The target is the bacterial UPF0235 protein.

Target sequence: MAIPTWLRECADGVEVFIYVQPGAKKTELAGDHDGALKLRINAPPVDGKANAAVIAFLADRCGVSKGKVLLLSGDTARRKRLQVIGITAASVVKQLAR

Starting nanobody, numbered sequentially along the chain: EVQLVESGGGLVQPGGSLRLSCAASGFSFEYFYMSWVRQAPGKGLEWIGRILADGSTSYNPSLKSLVTISRDNSKNTLYLQMNSLRAEDTATYYCAKLADSGDPYSLSRGDYYWGQGTTVTVSS

The two are predicted to dock like this:
Amino acid sequence: MAIPTWLRECADGVEVFIYVQPGAKKTELAGDHDGALKLRINAPPVDGKANAAVIAFLADRCGVSKGKVLLLSGDTARRKRLQVIGITAASVVKQLAR
Amino acid sequence: EVQLVESGGGLVQPGGSLRLSCAASGFSFEYFYMSWVRQAPGKGLEWIGRILADGSTSYNPSLKSLVTISRDNSKNTLYLQMNSLRAEDTATYYCAKLADSGDPYSLSRGDYYWGQGTTVTVSS
Repeated sequence: MAIPTWLRECADGVEVFIYVQPGAKKTELAGDHDGALKLRINAPPVDGKANAAVIAFLADRCGVSKGKVLLLSGDTARRKRLQVIGITAASVVKQLAR
Repeated sequence: EVQLVESGGGLVQPGGSLRLSCAASGFSFEYFYMSWVRQAPGKGLEWIGRILADGSTSYNPSLKSLVTISRDNSKNTLYLQMNSLRAEDTATYYCAKLADSGDPYSLSRGDYYWGQGTTVTVSS
């Protein structure tokens, strides 16, 4: 299985790099963006709302609880580093790559 | 800027209890997991445990019976409750937040933002 540039394996899950575009009409994936997976989100570009939207999207798409999606960096940045606990890289590729 | 300030340390008798606090600022505390780490005199860093954004916890198995980590996201505060303290629990206790490029599976000073620490002395 080929590991996308936006994904890293770790001991109890994966790390996912997300580039966030707030203010979209629909939350949807929008392909690779400079070593991150671009995610358009239906949320305003304000503090915390982008974080909550990204966490919710990943949790729902990966089939894990929101508590298993950890924001590691990018609190106020569009480029965010997250960890998803309890999932394999293969499963994440299937769920996020289509 | 990320700031972490520990408090609540002091002298306690063996068998006693102590609750440490960590005031956090400079980041959106509610979205990040937080860790407690300690360093006994002359020893390396020892991981105590972590608490996720939703309140779920994981602990160092050797300390699990002695400690409880909690958080109050409305107050940006992390807590460590310690019970049945022993002389070997004498250490400086730090709260820690993963740095932007930090490795969550490493316990290196460069992987985390740290507070100044609060010292706990367990002595009869």

Every structure and outcome here is a computed prediction, not an experimental result.

Q: Does S28K weaken the nanobody's binding?

A: Yes, predicted binding falls far below that of the starting design, which is the baseline. In CDR1, S28 hydrogen-bonds to target D75 through both its backbone and its side chain. Lysine might seem a good partner for an aspartate, but the variant has no reliable bound structure, suggesting that a short hydroxyl fits here better than a long, charged chain. S28 stays.

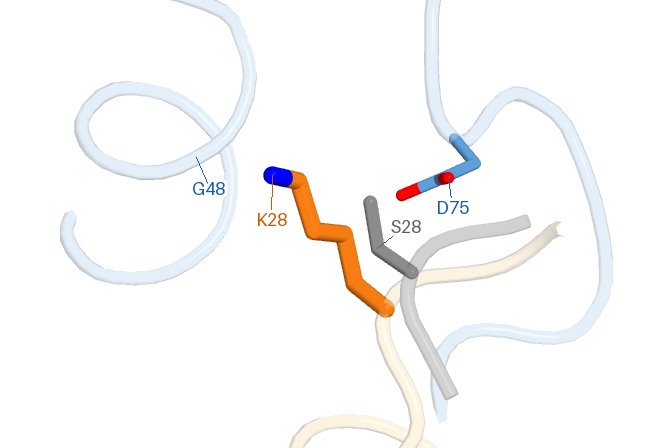
S28K beside target G48 and D75, with the old side chain in gray, the new one in orange and target residues in blue. Throughout, dashed lines are the polar contacts of just the one model drawn; the text counts only contacts that most of the models share.

Q: Would D103N damage binding to the target?

A: No, predicted binding is stable. This CDR3 residue only grazes target R81, whether as aspartate or asparagine, so its charge seems to matter little. A salt bridge appears between binder R50 and target D12 without a net benefit, and the baseline is unchanged.

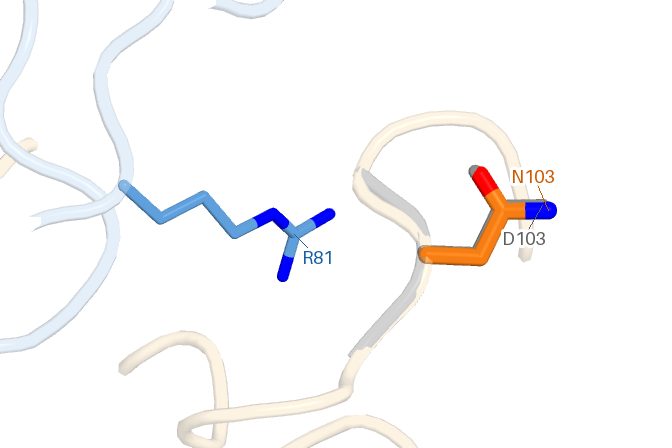
D103N near target R81.

Q: How does the S56E design stack up against the baseline?

A: Behind it in predicted binding. S56 in CDR2 has no lasting contact, whereas glutamate forms a salt bridge with target K68. Binder L52 also reaches target I85, and binder Y31 trades contact with target G48 for a backbone hydrogen bond to target L71. These contacts do not explain the decline, and the edit is dropped.

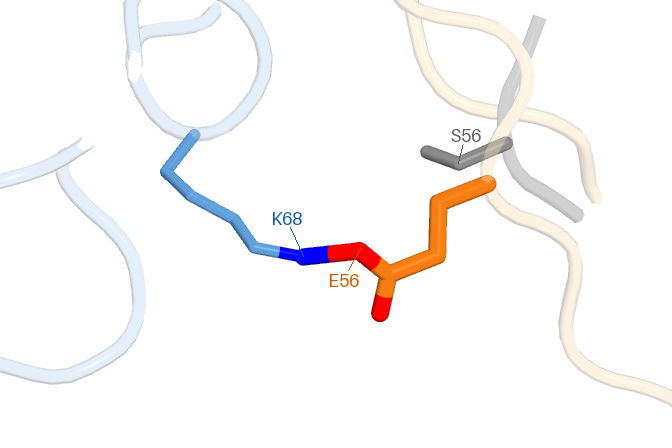
S56E beside target K68.

Q: If the L98Q design were made, would it lose grip on the target?

A: Yes, its grip is expected to loosen greatly. L98 in CDR3 rests against target L72, and with glutamine the binder cannot be placed with confidence. A polar amide is probably a poor substitute beside this hydrophobic strand residue. Leucine stays.

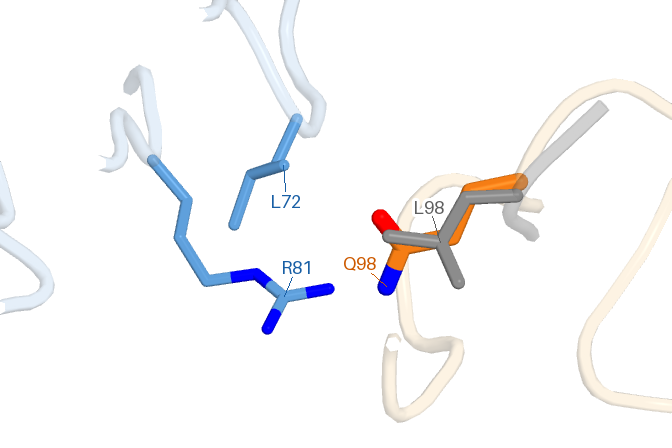
L98Q with target L72 and R81.

Q: How does A53P rate as an edit to the binder?

A: Beneficial, most likely: predicted binding improves. A53 in CDR2 makes no consistent contact, while proline lies against target L70. Binder Y31 leaves target G48 and gains a backbone-to-backbone hydrogen bond with target L71, and binder R50 forms a salt bridge with target D12. Proline may help by adding nonpolar surface and stiffening the loop. This design becomes the baseline.

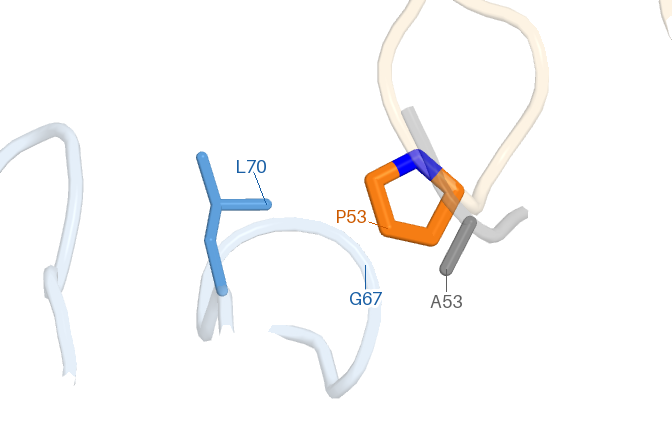
A53P beside target G67 and L70.

Q: Is Y33F/D54G worth making?

A: Probably, yes; a gain in binding is predicted. In CDR1, Y33 touches target L72, and F33 covers target L70 as well. In CDR2, D54 sits against target G67, which glycine hardly reaches, and binder L52 comes off target L70. Shedding a hydroxyl and a charge may suit this leucine-rich surface, but neither edit can be credited separately. Both join the baseline.

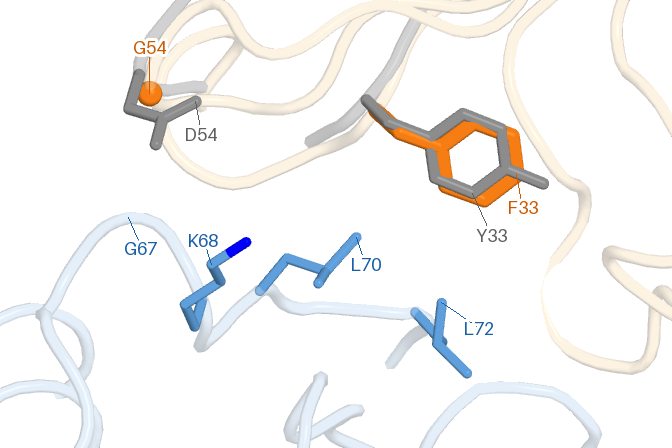
Y33F/D54G with target G67, K68, L70 and L72.

Q: Does S28Y/A99Y weaken binding?

A: Yes, and the predicted loss is large. In CDR1, Y28 keeps the backbone hydrogen bond to target D75 and leans on target G48, D75 and T76, but serine's side-chain hydrogen bond is gone. In CDR3, position 99 goes from brushing target L72 to brushing target R81. The lost bond would fit the S28K result, though either tyrosine could be responsible. Neither is kept.

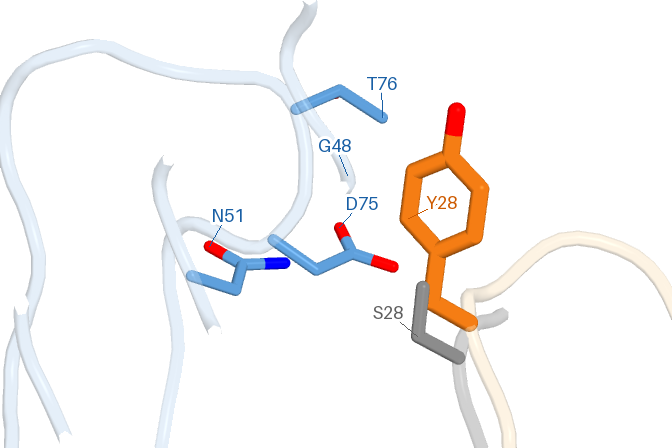
S28Y among target G48, N51, D75 and T76.

Q: On the current baseline, does L98Q damage binding?

A: It does; predicted binding again suffers badly. Binder L98 still meets target L72 before the edit, and no dependable complex emerges after it. The edits adopted in between do not appear to make a polar residue more acceptable here, so the baseline stands.

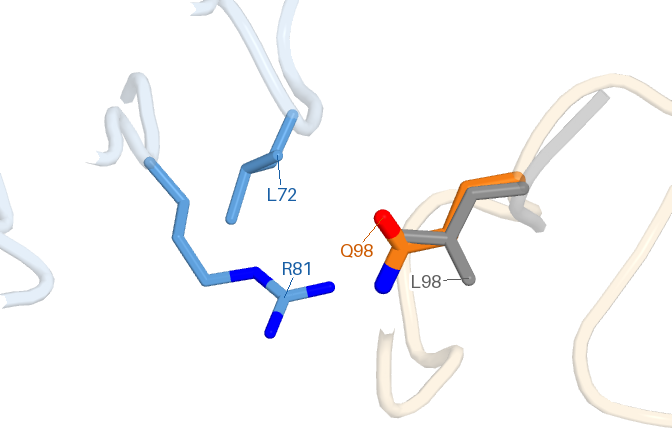
L98Q near target L72 and R81.

Q: How does the G102S design compare with the baseline?

A: It comes out ahead in predicted binding. Glycine and serine at this CDR3 position both hydrogen-bond through the backbone to target R81. The difference lies nearby, where binder P104 takes over from L98 against target L72. Replacing a flexible glycine may favor a loop shape that brings the proline in. G102S is carried forward.

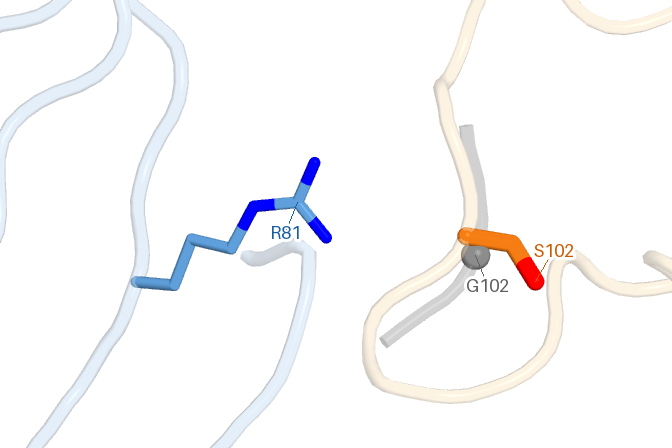
G102S beside target R81.

Q: Would a design with P53Y/D100G lose its hold on the target?

A: Yes, a far looser hold is predicted. P53 in CDR2 rests on target L70 and D100 in CDR3 on target S73, and with both replaced there is no trustworthy bound arrangement. Removing a proline and adding a glycine could loosen both loops, or tyrosine could be too bulky, but the effects cannot be separated. Both edits are discarded.

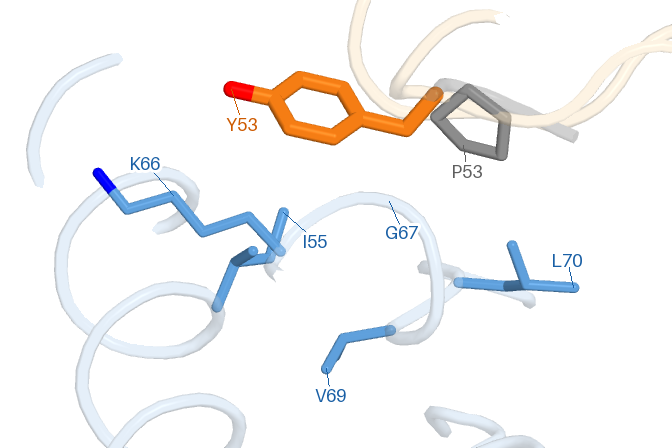
P53Y with target I55, K66, G67, V69 and L70.

Q: How would you rate Y31L for binding?

A: Very harmful, according to the prediction. Y31 in CDR1 nestles against target N51, A52 and I55 on a helix and L71 on a strand. Leucine keeps the backbone hydrogen bond to L71 and most of that packing, but loses A52. A broad aromatic ring probably fills this space better than a smaller, branched side chain. Y31 stays.

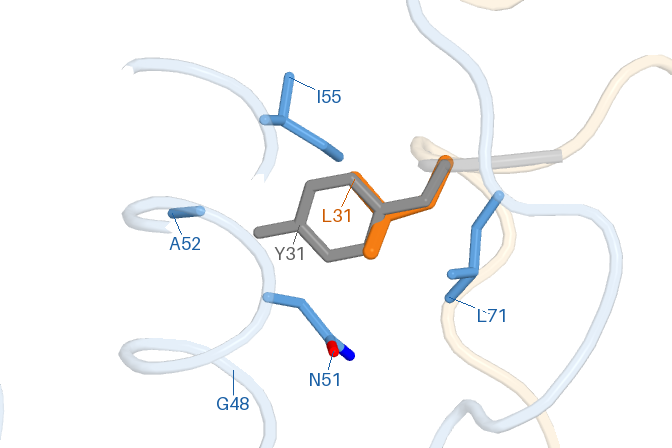
Y31L among target G48, N51, A52, I55 and L71.

Q: What about F27D: is it worth it?

A: Probably not; binding is predicted to fall steeply. F27 in CDR1 only skims target D75, yet with aspartate the binder's placement becomes uncertain. The ring may support the loop's shape, or the new negative charge may be repelled by D75. The baseline keeps phenylalanine.

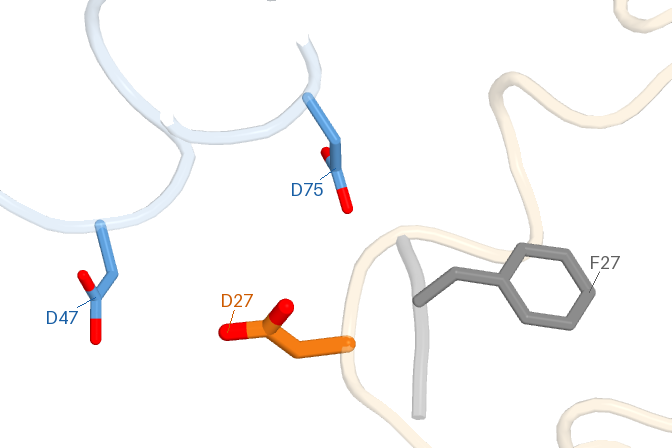
F27D, with the variant laid onto the earlier design's pose, near target D47 and D75.

Q: Is binding weakened by Y105H?

A: Yes, modelled binding is weaker. Y105 in CDR3 lies along target loop residues C10, A11 and D12, hydrogen-bonding to the backbone and side chain of D12 and to target Q83. Histidine retains contact with C10 and A11 and the bond to the D12 side chain, but loses the rest, perhaps through its shorter reach. Binder D103 also ends up near the like-charged target E15. The edit is not adopted.

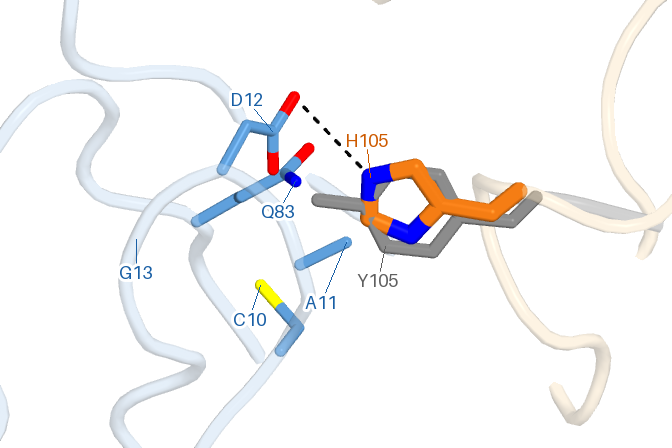
Y105H with target C10, A11, D12 and Q83.

Q: Would P104T do any damage to binding?

A: It would; computed binding suffers severely. P104 in CDR3 sits on target L72, while threonine makes no stable contact. Binder Y105 shifts to target L72 and E15, giving up target C10, A11 and the bond to the D12 backbone. Proline thus seems to position its neighbor as well as provide packing, and it stays.

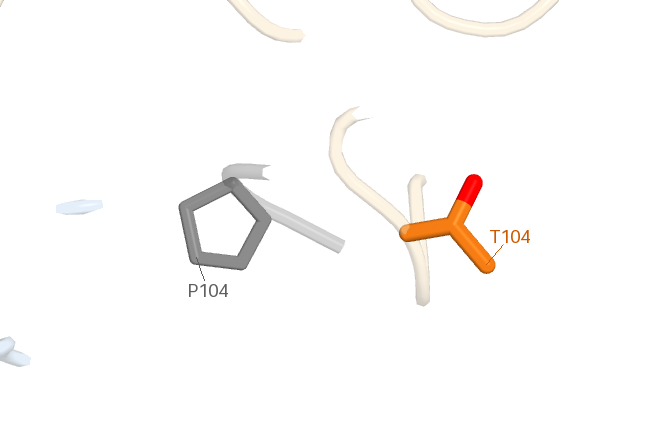
P104T, with the old binder laid onto the new pose and no target residue close enough to draw.

Q: Where does the S102A design stand against the baseline?

A: Roughly level in predicted binding. Alanine preserves this CDR3 position's backbone hydrogen bond to target R81. The serine hydroxyl therefore looks dispensable, and the earlier gain probably comes from having a small side chain in place of glycine. The baseline retains S102.

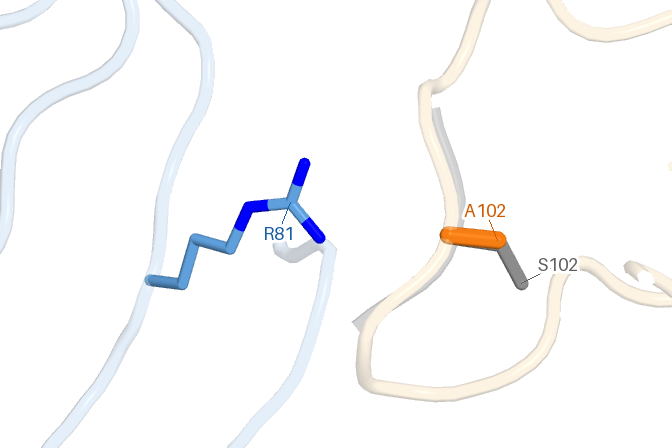
S102A beside target R81.

Q: If Y31F were made, would the binder lose grip?

A: No, its grip is expected to stay about the same. In CDR1, phenylalanine keeps tyrosine's contacts with target N51, A52, I55 and L71, including the backbone hydrogen bond, and adds target G48. Taken with Y31L, this suggests that the ring matters and the hydroxyl does not. The baseline is unchanged.

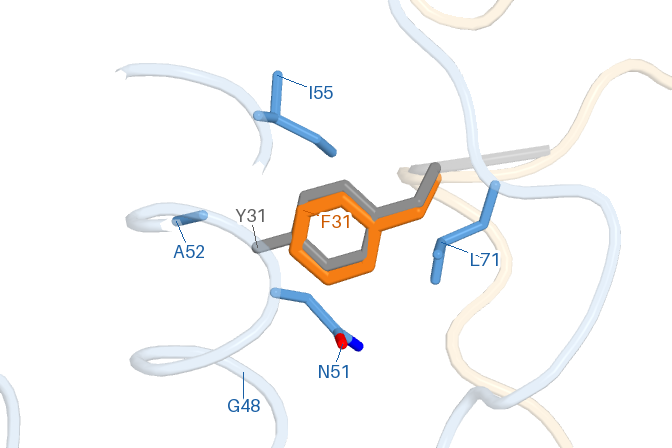
Y31F among target G48, N51, A52, I55 and L71.

Q: How does Y105L rate as an edit?

A: Most likely harmful, with a large predicted loss of binding. Leucine at this CDR3 position merely grazes target A11, giving up tyrosine's packing along target C10 to D12 and its hydrogen bonds to target D12 and Q83. Histidine's milder loss suggests that a ring with a polar group can do part of the job, whereas leucine offers neither feature. Y105 stays.

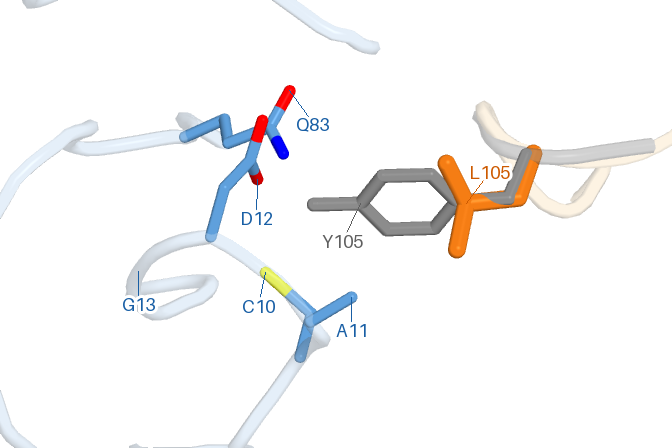
Y105L with target C10, A11, D12 and Q83.

Q: Which design is best overall?

A: The one carrying Y33F/A53P/D54G/G102S. It is predicted to bind far better than the starting nanobody, and its interface is modelled with confidence.

Final sequence: EVQLVESGGGLVQPGGSLRLSCAASGFSFEYFFMSWVRQAPGKGLEWIGRILPGGSTSYNPSLKSLVTISRDNSKNTLYLQMNSLRAEDTATYYCAKLADSSDPYSLSRGDYYWGQGTTVTVSS

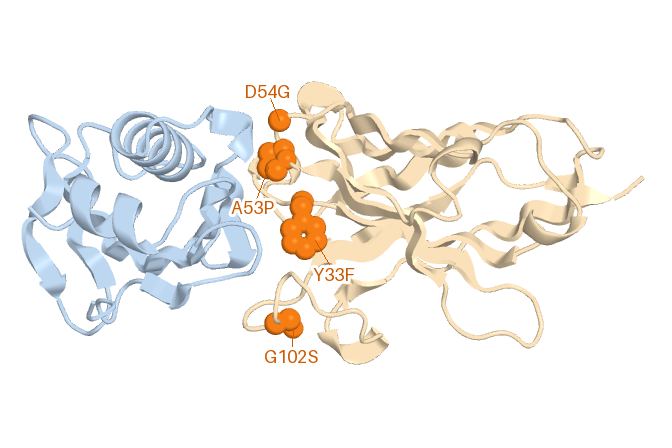
The whole final complex, with the target in pale blue, the binder in pale orange and side chains that differ from the start as orange spheres.

Q: What does this target want from a binder?

A: The predictions favor nonpolar cover for the target strand from L70 to L72, supplied by binder F32, F33, P53 and P104. An aromatic ring at binder position 31, tyrosine or phenylalanine, fits between that strand and the helix bearing N51, A52 and I55, while its backbone pairs with target L71.

Around this core, they favor serine at binder position 28 for hydrogen bonds to target D75, and tyrosine at 105 to reach target D12 and Q83. Serine or alanine suits position 102, whose backbone meets target R81. Binder R50 pairs with target D12, and binder D100 rests on target S73, though neither is tested alone.

The predictions argue against lysine and possibly other large residues at binder position 28, leucine at 31, histidine or leucine at 105, and threonine in place of P104. They also favor keeping binder F27 and L98 hydrophobic, even though neither packs firmly against the target in the final design. An added salt bridge is no guarantee of improvement: glutamate at binder position 56 reaches target K68 and still lowers predicted binding.